# Side-chain swaps in an antibody against a Bacillales metallophosphoesterase

The target, a metallophosphoesterase from Bacillales or possibly one domain of it: MKAKSILSIEDQIVQAKGNVVSDMDGEKVMLNITKGKYYNLGSVGGDIWELLQSPTTIGQVVMKLHEQYDVTEEQCERHVIQFIEKLLKEDLIILNSKEV

The starting antibody Fv: VH: EVQLVQSGAEVKKPGESLKISCKGSGYTFTDSYYGWVRQMPGKGLEWMGDIDSLFLYIYYSEKFKVQVTISADKSISTAYLQWSSLKASDTAMYYCARTGDDGSGAYAYWGQGTLVTVSS VL: DIVMTQTPLSLSVTPGQPASISCRSSQSLFHRYLPTGLHWYLQKPGQSPQLLIYEVSNRFEGVPDRFSGSGSGTDFTLKISRVEAEDVGVYYCMQSHGISPTFGQGTKVEIK

This is the structural model for those sequences.
Amino acid sequence: MKAKSILSIEDQIVQAKGNVVSDMDGEKVMLNITKGKYYNLGSVGGDIWELLQSPTTIGQVVMKLHEQYDVTEEQCERHVIQFIEKLLKEDLIILNSKEV
Amino acid sequence: EVQLVQSGAEVKKPGESLKISCKGSGYTFTDSYYGWVRQMPGKGLEWMGDIDSLFLYIYYSEKFKVQVTISADKSISTAYLQWSSLKASDTAMYYCARTGDDGSGAYAYWGQGTLVTVSS
Amino acid sequence: DIVMTQTPLSLSVTPGQPASISCRSSQSLFHRYLPTGLHWYLQKPGQSPQLLIYEVSNRFEGVPDRFSGSGSGTDFTLKISRVEAEDVGVYYCMQSHGISPTFGQGTKVEIK
């Protein structure tokens, strides 16, 4: 079985710099200036992105989205972590992890 | 047991619309990401996009994002791929696939495929 | 887009002999925080693809131990220690390093 993800609900994350964001009908579209790449975060992904304007734990993000959506906390946590991993893959956020 | 069952083969004409489906069973549908992969006759695999089954985030390949729409209906555990106007070049096998519970990004489970034939 | 290049594109193997398939990426798949997103699939004739190896070297459940994966950076290898008749098909590597996965061209493995 695959080793578990390095992410936990206590990890702190925050937006990396160098992104220009536009709100288009409740969806966030972002340009990373250094890479010259565009990202469509959608509406829920845009909500997560806004929470990361300041250093925030993954647990805080999960709690905030769980308040907004009719899902179990376990499901919410899993999908938030998956989205955070996509942001990390693209170097769009900074992770403050003790294991780095 | 995890199963992904896709809708049956389609024979269509250029310009027609089409929506094909992928129904999951043997697990909670909202636990995973579902991807669509195209395989043109005699060719390799091409990732088209995927969808988060809980929050319905959609990530498209740049090649396909104006050509297809990916969606899901979590109330019936089904993901969809649809075209508004088919072209002959859309003739291919289309697979749906699901990530495993480990979060690795690998597609651990695959549907049986839906053959779409578009000819004049 | 990250381009994945497989070599060889076709491989004919005597039963019981080893086989080796190379996959090279157009950029490093190393990530500071995440495991290396390089995976291997087998598509047997007339079947859907099936996962063999995930994250470079981890065998998926049910995959025989004659399959092994290795590599880092831009260079990755799938090895079959002793090819069996059931191993025929097309092998694909796939990267999930970025947000948009891409597959290699495939390597067809046949028994001669």

Numbering is sequential along each chain. Antibody residues are marked heavy or light, and unmarked residues belong to the target. All structures and binding outcomes here are computed, and none is measured.

The site is mostly helical. Heavy CDR1 meets the polar side chains of Gln75, Arg78 and Gln82, while heavy CDR2 covers His79, Lys86 and a hydrophobic patch that includes Val44, Leu65 and Phe83. The light chain lies against Glu85, Leu88, Lys89, Glu90 and the strand residue Leu95.

## Heavy D50Y + Y57V

Heavy Asp50 forms a salt bridge with Lys86, and heavy Tyr57 rests against Val44, Gly45 and Phe83. When they become tyrosine and valine, the predicted outcome is a decline in binding from the start.

Heavy Tyr50 touches Lys86 without pairing its charge, and heavy Val57 reaches only Phe83. The lost salt bridge may be responsible, but the two swaps cannot be separated.

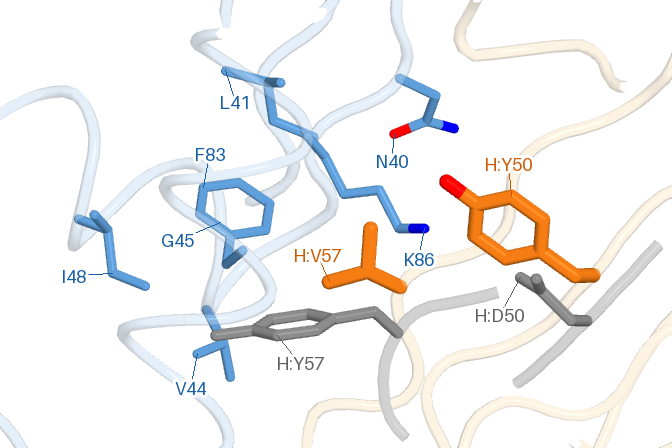
Heavy D50Y + Y57V near Val44, Phe83 and Lys86, with old side chains gray, new ones orange and target residues blue. Dashes in these pictures mark polar contacts in a single prediction; the text goes by what most predictions agree on, which may be fewer bonds.

## Heavy Y57I

Consider isoleucine alone in place of heavy Tyr57, the ring spanning Val44, Gly45 and Phe83. Relative to the start, predicted affinity is raised, and this becomes the best design so far.

Heavy Ile57 keeps only the Phe83 contact, while heavy Phe55 gains Val80 and light CDR1 loses some packing against Leu88. A smaller hydrophobic side chain may let the nearby ring settle better.

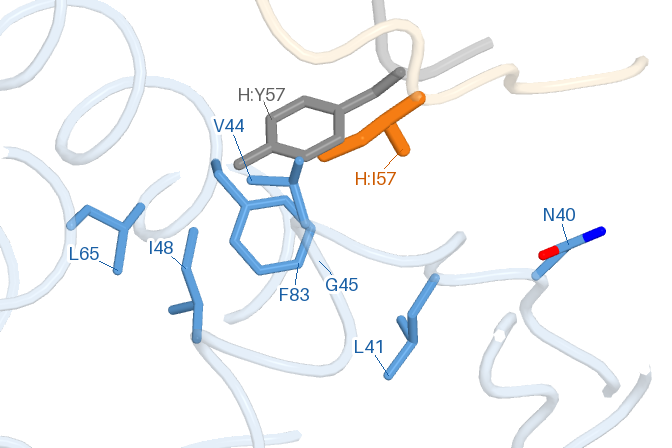
Heavy Y57I beside Val44, Gly45 and Phe83.

## Heavy D52S + I58Q

Heavy Asp52 lies against His79 and hydrogen-bonds to it, whereas heavy Ile58 only grazes Asn40. The mutant with serine and glutamine here should bind less avidly than the best design so far.

Heavy Ser52 scarcely reaches His79, heavy Gln58 has no lasting contact, and heavy Leu54 leaves Gln75. The missing bond to His79 is the likeliest cost, although neither swap is tested alone.

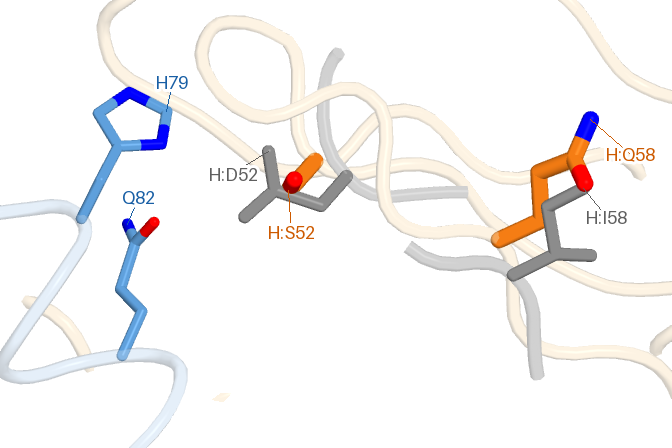
Heavy D52S + I58Q, shown with His79 and Gln82.

## Heavy Y33K + Y59P

Lysine replaces heavy Tyr33, which covers Gln82 and Lys86, and proline replaces heavy Tyr59, which also leans on Lys86. Judged against the best design so far, the modelled hold is far looser.

The antibody cannot be placed reliably, so there are no new contacts to interpret. On general grounds, lysine could repel Lys86, and proline could distort the backbone of heavy CDR2.

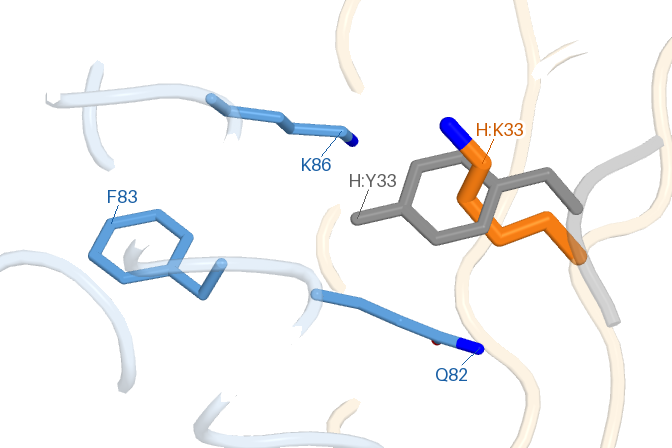
Heavy Y33K with Gln82, Phe83 and Lys86.

## Heavy F55Y

This swap adds a hydroxyl to heavy Phe55, whose ring sits among Val44, Leu65, His79 and Val80. According to the prediction, it makes the antibody much worse at holding the target.

Heavy Tyr55 keeps Val44 and His79 but trades Leu65 and Val80 for Tyr69. Burying a hydroxyl without a partner is costly, so this largely nonpolar pocket probably forces the ring into a poorer position.

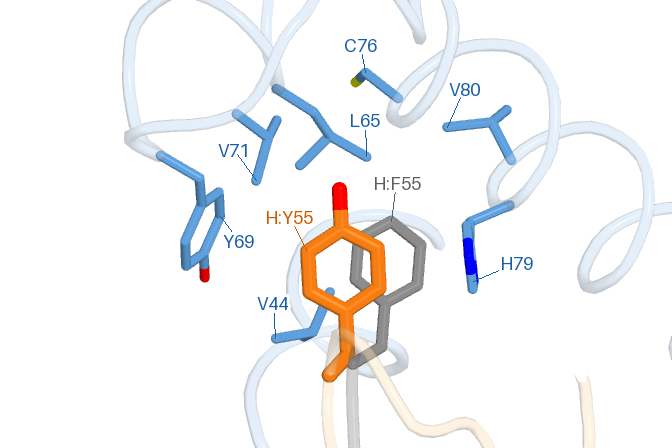
Heavy F55Y among Val44, Leu65, Tyr69, His79 and Val80.

## Heavy I57Q

Heavy Ile57, in contact with Phe83, becomes a polar glutamine. The calculations indicate that this disfavors complex formation, so isoleucine stays.

Heavy Gln57 leaves Phe83 and hydrogen-bonds to the backbone of Leu41, while heavy Phe55 loses Leu65 and Val80. The new bond apparently fails to repay the hydrophobic packing given up.

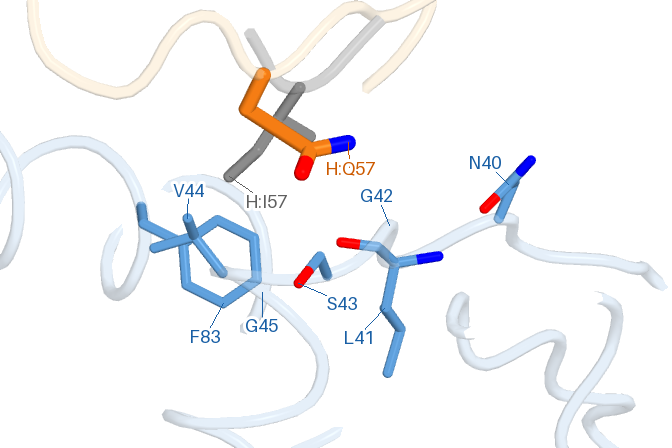
Heavy I57Q near Leu41, Val44 and Phe83.

## Heavy D50K + F55L

Heavy Asp50, only just touching Lys86 in the best design so far, becomes lysine. Heavy Phe55, in the pocket formed by Val44, Leu65, His79 and Val80, becomes leucine. The computed outcome for binding is a steep decline.

No trustworthy arrangement of the complex emerges. A positive charge near Lys86 and an underfilled pocket are both plausible causes.

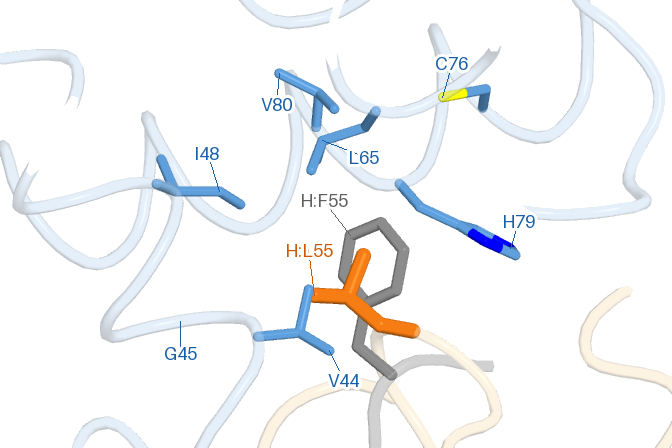
Heavy F55L with Val44, Leu65, His79 and Val80.

## Heavy Y33Q + light L34D

Take glutamine in place of heavy Tyr33, which lies over Gln82 and Lys86, and aspartate in place of light Leu34, which contacts Glu85 and Lys89. Relative to the best design so far, expected affinity is lowered.

Heavy Gln33 hydrogen-bonds to Lys86 but lacks the ring's packing. Light Asp34 forms a salt bridge with Lys89 yet sits close to the like-charged Glu85, and light Ser96 loses its backbone hydrogen bond with Lys89. Repulsion and lost packing may together outweigh the new polar contacts.

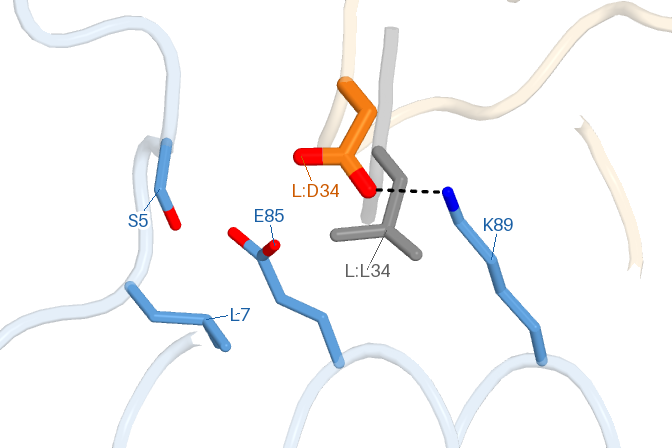
Light L34D beside Glu85 and Lys89.

## Heavy F55W + Y59N

Heavy Phe55, held by Val44, Leu65, His79 and Val80, grows to tryptophan, while heavy Tyr59, resting on Lys86, shrinks to asparagine. This mutant is expected to bind more avidly than the best design so far, and both swaps are carried forward.

Heavy Trp55 exchanges Leu65 for Cys76, and heavy Asn59 hardly meets Lys86. Light His31, light Tyr33 and light Leu34 all gain packing against Leu88. Either swap might help reseat the antibody, and this design alone cannot say which.

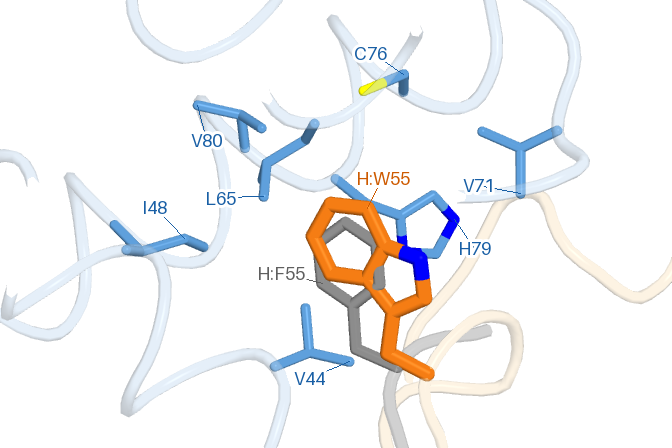
Heavy F55W among Val44, Cys76, His79 and Val80.

## Heavy W55F + light H97L

Heavy Trp55, touching Val44, Cys76, His79 and Val80, returns to phenylalanine, and light His97, which only brushes Lys89, becomes leucine. Against the best design so far, this variant's predicted hold is looser.

Heavy Phe55 keeps those partners and adds Leu65, and light Leu97 remains peripheral. Light Tyr33 loses a hydrogen bond to the backbone of Leu95, but the contacts at the swapped positions do not explain the decline.

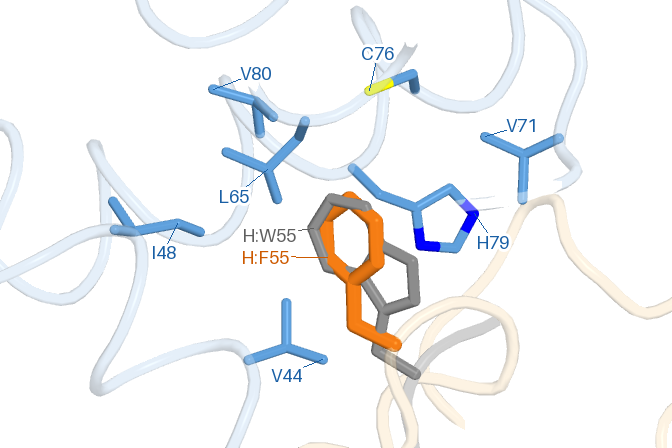
Heavy W55F with Val44, Leu65, Cys76 and His79.

## Heavy W55F

Here the only swap is phenylalanine for heavy Trp55, the ring against Val44, Cys76, His79 and Val80. By the prediction, the antibody is hardly better or worse at holding the target, and tryptophan stays.

Heavy Phe55 gives up Cys76 and reaches Ile48 and Leu65, so the pocket seems to accept either ring. This points to heavy Y59N as the source of the earlier gain and light H97L as the source of the preceding loss. The bond from light Tyr33 to Leu95 disappears here too, making it an unlikely explanation for that loss.

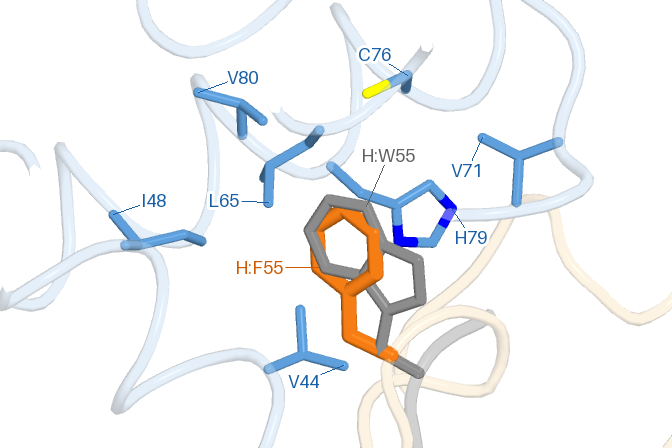
Heavy W55F among Val44, Ile48, Leu65 and Val80.

## Light L34H + P35W

Histidine replaces light Leu34, which now rests on Leu88 and Lys89, and tryptophan replaces light Pro35, which skims Ile6. The calculations indicate that the pair strongly disfavors complex formation.

Light His34 contacts Glu85 and Lys89 and hydrogen-bonds to the Glu85 backbone. Light Trp35 lies on Ile6 and bonds to the Lys4 backbone, while heavy Asp31 loses its packing against Arg78. These contacts do not account for so large a drop, though exchanging a rigid proline for a bulky ring may unsettle the loop.

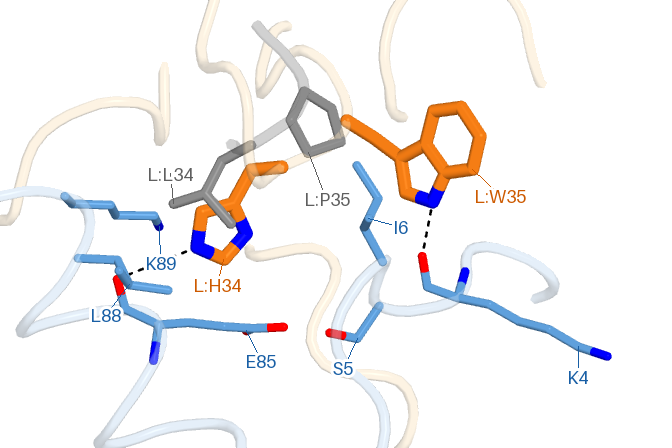
Light L34H + P35W near Lys4, Ile6, Glu85 and Lys89.

## Heavy S32F

Heavy Ser32, in marginal contact with His79, is changed to phenylalanine. The predicted outcome for binding is an improvement, and the swap is kept.

Heavy Phe32 lies against Arg78, and heavy Asp31 gains a hydrogen bond to Gln75, although light CDR1 loses its packing against Leu88. Arginine's long chain and flat charged tip suit an aromatic ring, which probably covers surface that serine cannot reach.

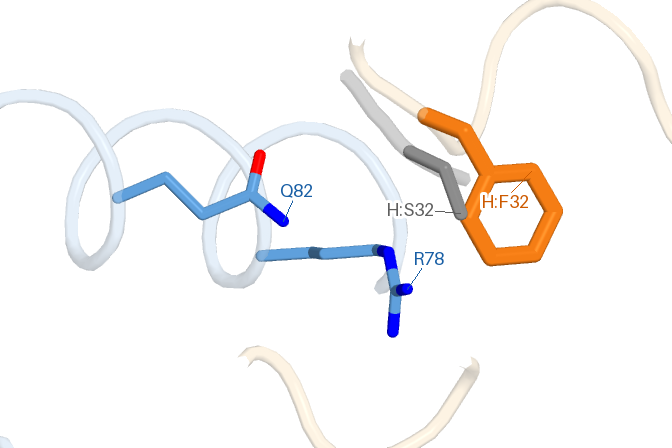
Heavy S32F beside Arg78 and Gln82.

## Heavy W55F + light G98T

Consider phenylalanine for heavy Trp55, now surrounded by Val44, Leu65, Cys76, His79 and Val80, together with threonine for light Gly98, at the fringe of Lys89 and Glu90. Computed affinity rises above that of the best design so far, and both swaps are kept.

Heavy Phe55 contacts Val44, Ile48, His79 and Val80, and heavy Asp52 gains packing against His79. Light Thr98 stays at the fringe. The earlier neutrality of heavy W55F hints that threonine helps, perhaps by restraining its loop, but the background differs and the credit is uncertain.

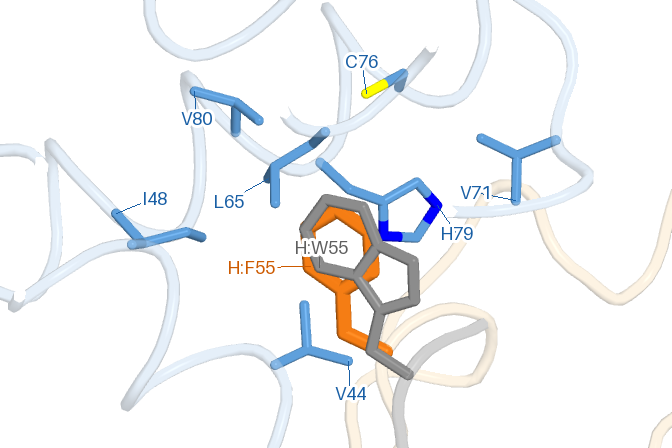
Heavy W55F with Val44, Ile48, His79 and Val80.

## Heavy I57Y + light H97L

Heavy Ile57, against Phe83, reverts to tyrosine, and light His97, still only brushing Lys89, becomes leucine. The mutant is predicted to bind less avidly than the best design so far.

Heavy Tyr57 touches Phe83 and Lys86, light Leu97 remains marginal, and heavy Phe55 loses Val80. This fits the idea that tyrosine crowds the nearby ring, although earlier designs count against both swaps.

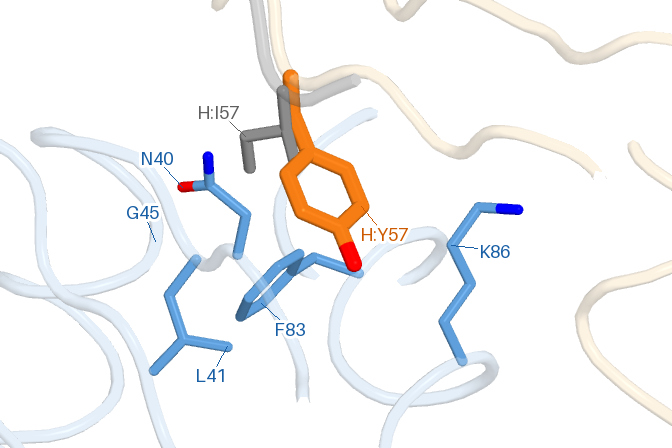
Heavy I57Y near Gly45, Phe83 and Lys86.

## What the target wants from a binder

The best design overall carries heavy S32F + Y57I + Y59N and light G98T. It is predicted to bind far better than the start, with a confidently modelled interface.

Its sequence: VH: EVQLVQSGAEVKKPGESLKISCKGSGYTFTDFYYGWVRQMPGKGLEWMGDIDSLFLIINYSEKFKVQVTISADKSISTAYLQWSSLKASDTAMYYCARTGDDGSGAYAYWGQGTLVTVSS VL: DIVMTQTPLSLSVTPGQPASISCRSSQSLFHRYLPTGLHWYLQKPGQSPQLLIYEVSNRFEGVPDRFSGSGSGTDFTLKISRVEAEDVGVYYCMQSHTISPTFGQGTKVEIK

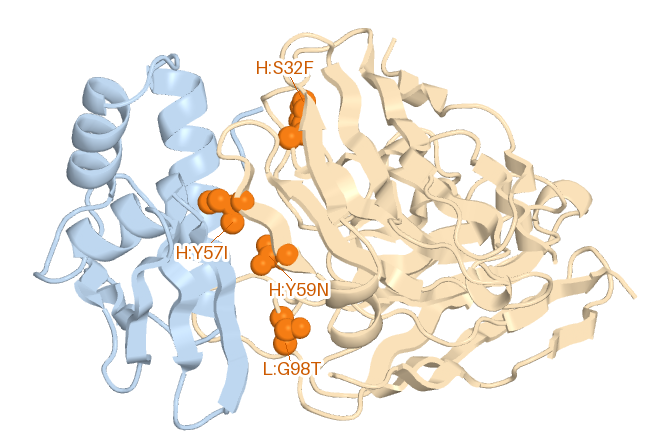
The final complex, with the target pale blue, the antibody pale orange and side chains that differ from the start as orange spheres.

The predictions favor phenylalanine or tryptophan at heavy 55, in the pocket around Val44, His79 and Val80, with isoleucine at heavy 57 against Phe83. Along the helix they favor aromatic rings at heavy 32 and 33, covering Arg78, Gln82 and Lys86, and apparently asparagine over tyrosine at heavy 59.

They also favor keeping heavy Asp50 for Lys86, heavy Asp52 for His79, and an uncharged light Leu34 between Glu85 and Lys89, followed by light Pro35. These preferences, like those for heavy Tyr33 and light Thr98, rest on paired swaps.

The predictions count against a hydroxyl in the pocket, glutamine or tyrosine at heavy 57, and leucine at light 97. Less certainly, they disfavor proline at heavy 59 and like charges near Lys86 or Glu85. A new hydrogen bond or salt bridge is no assurance of better predicted binding, particularly where it replaces nonpolar packing.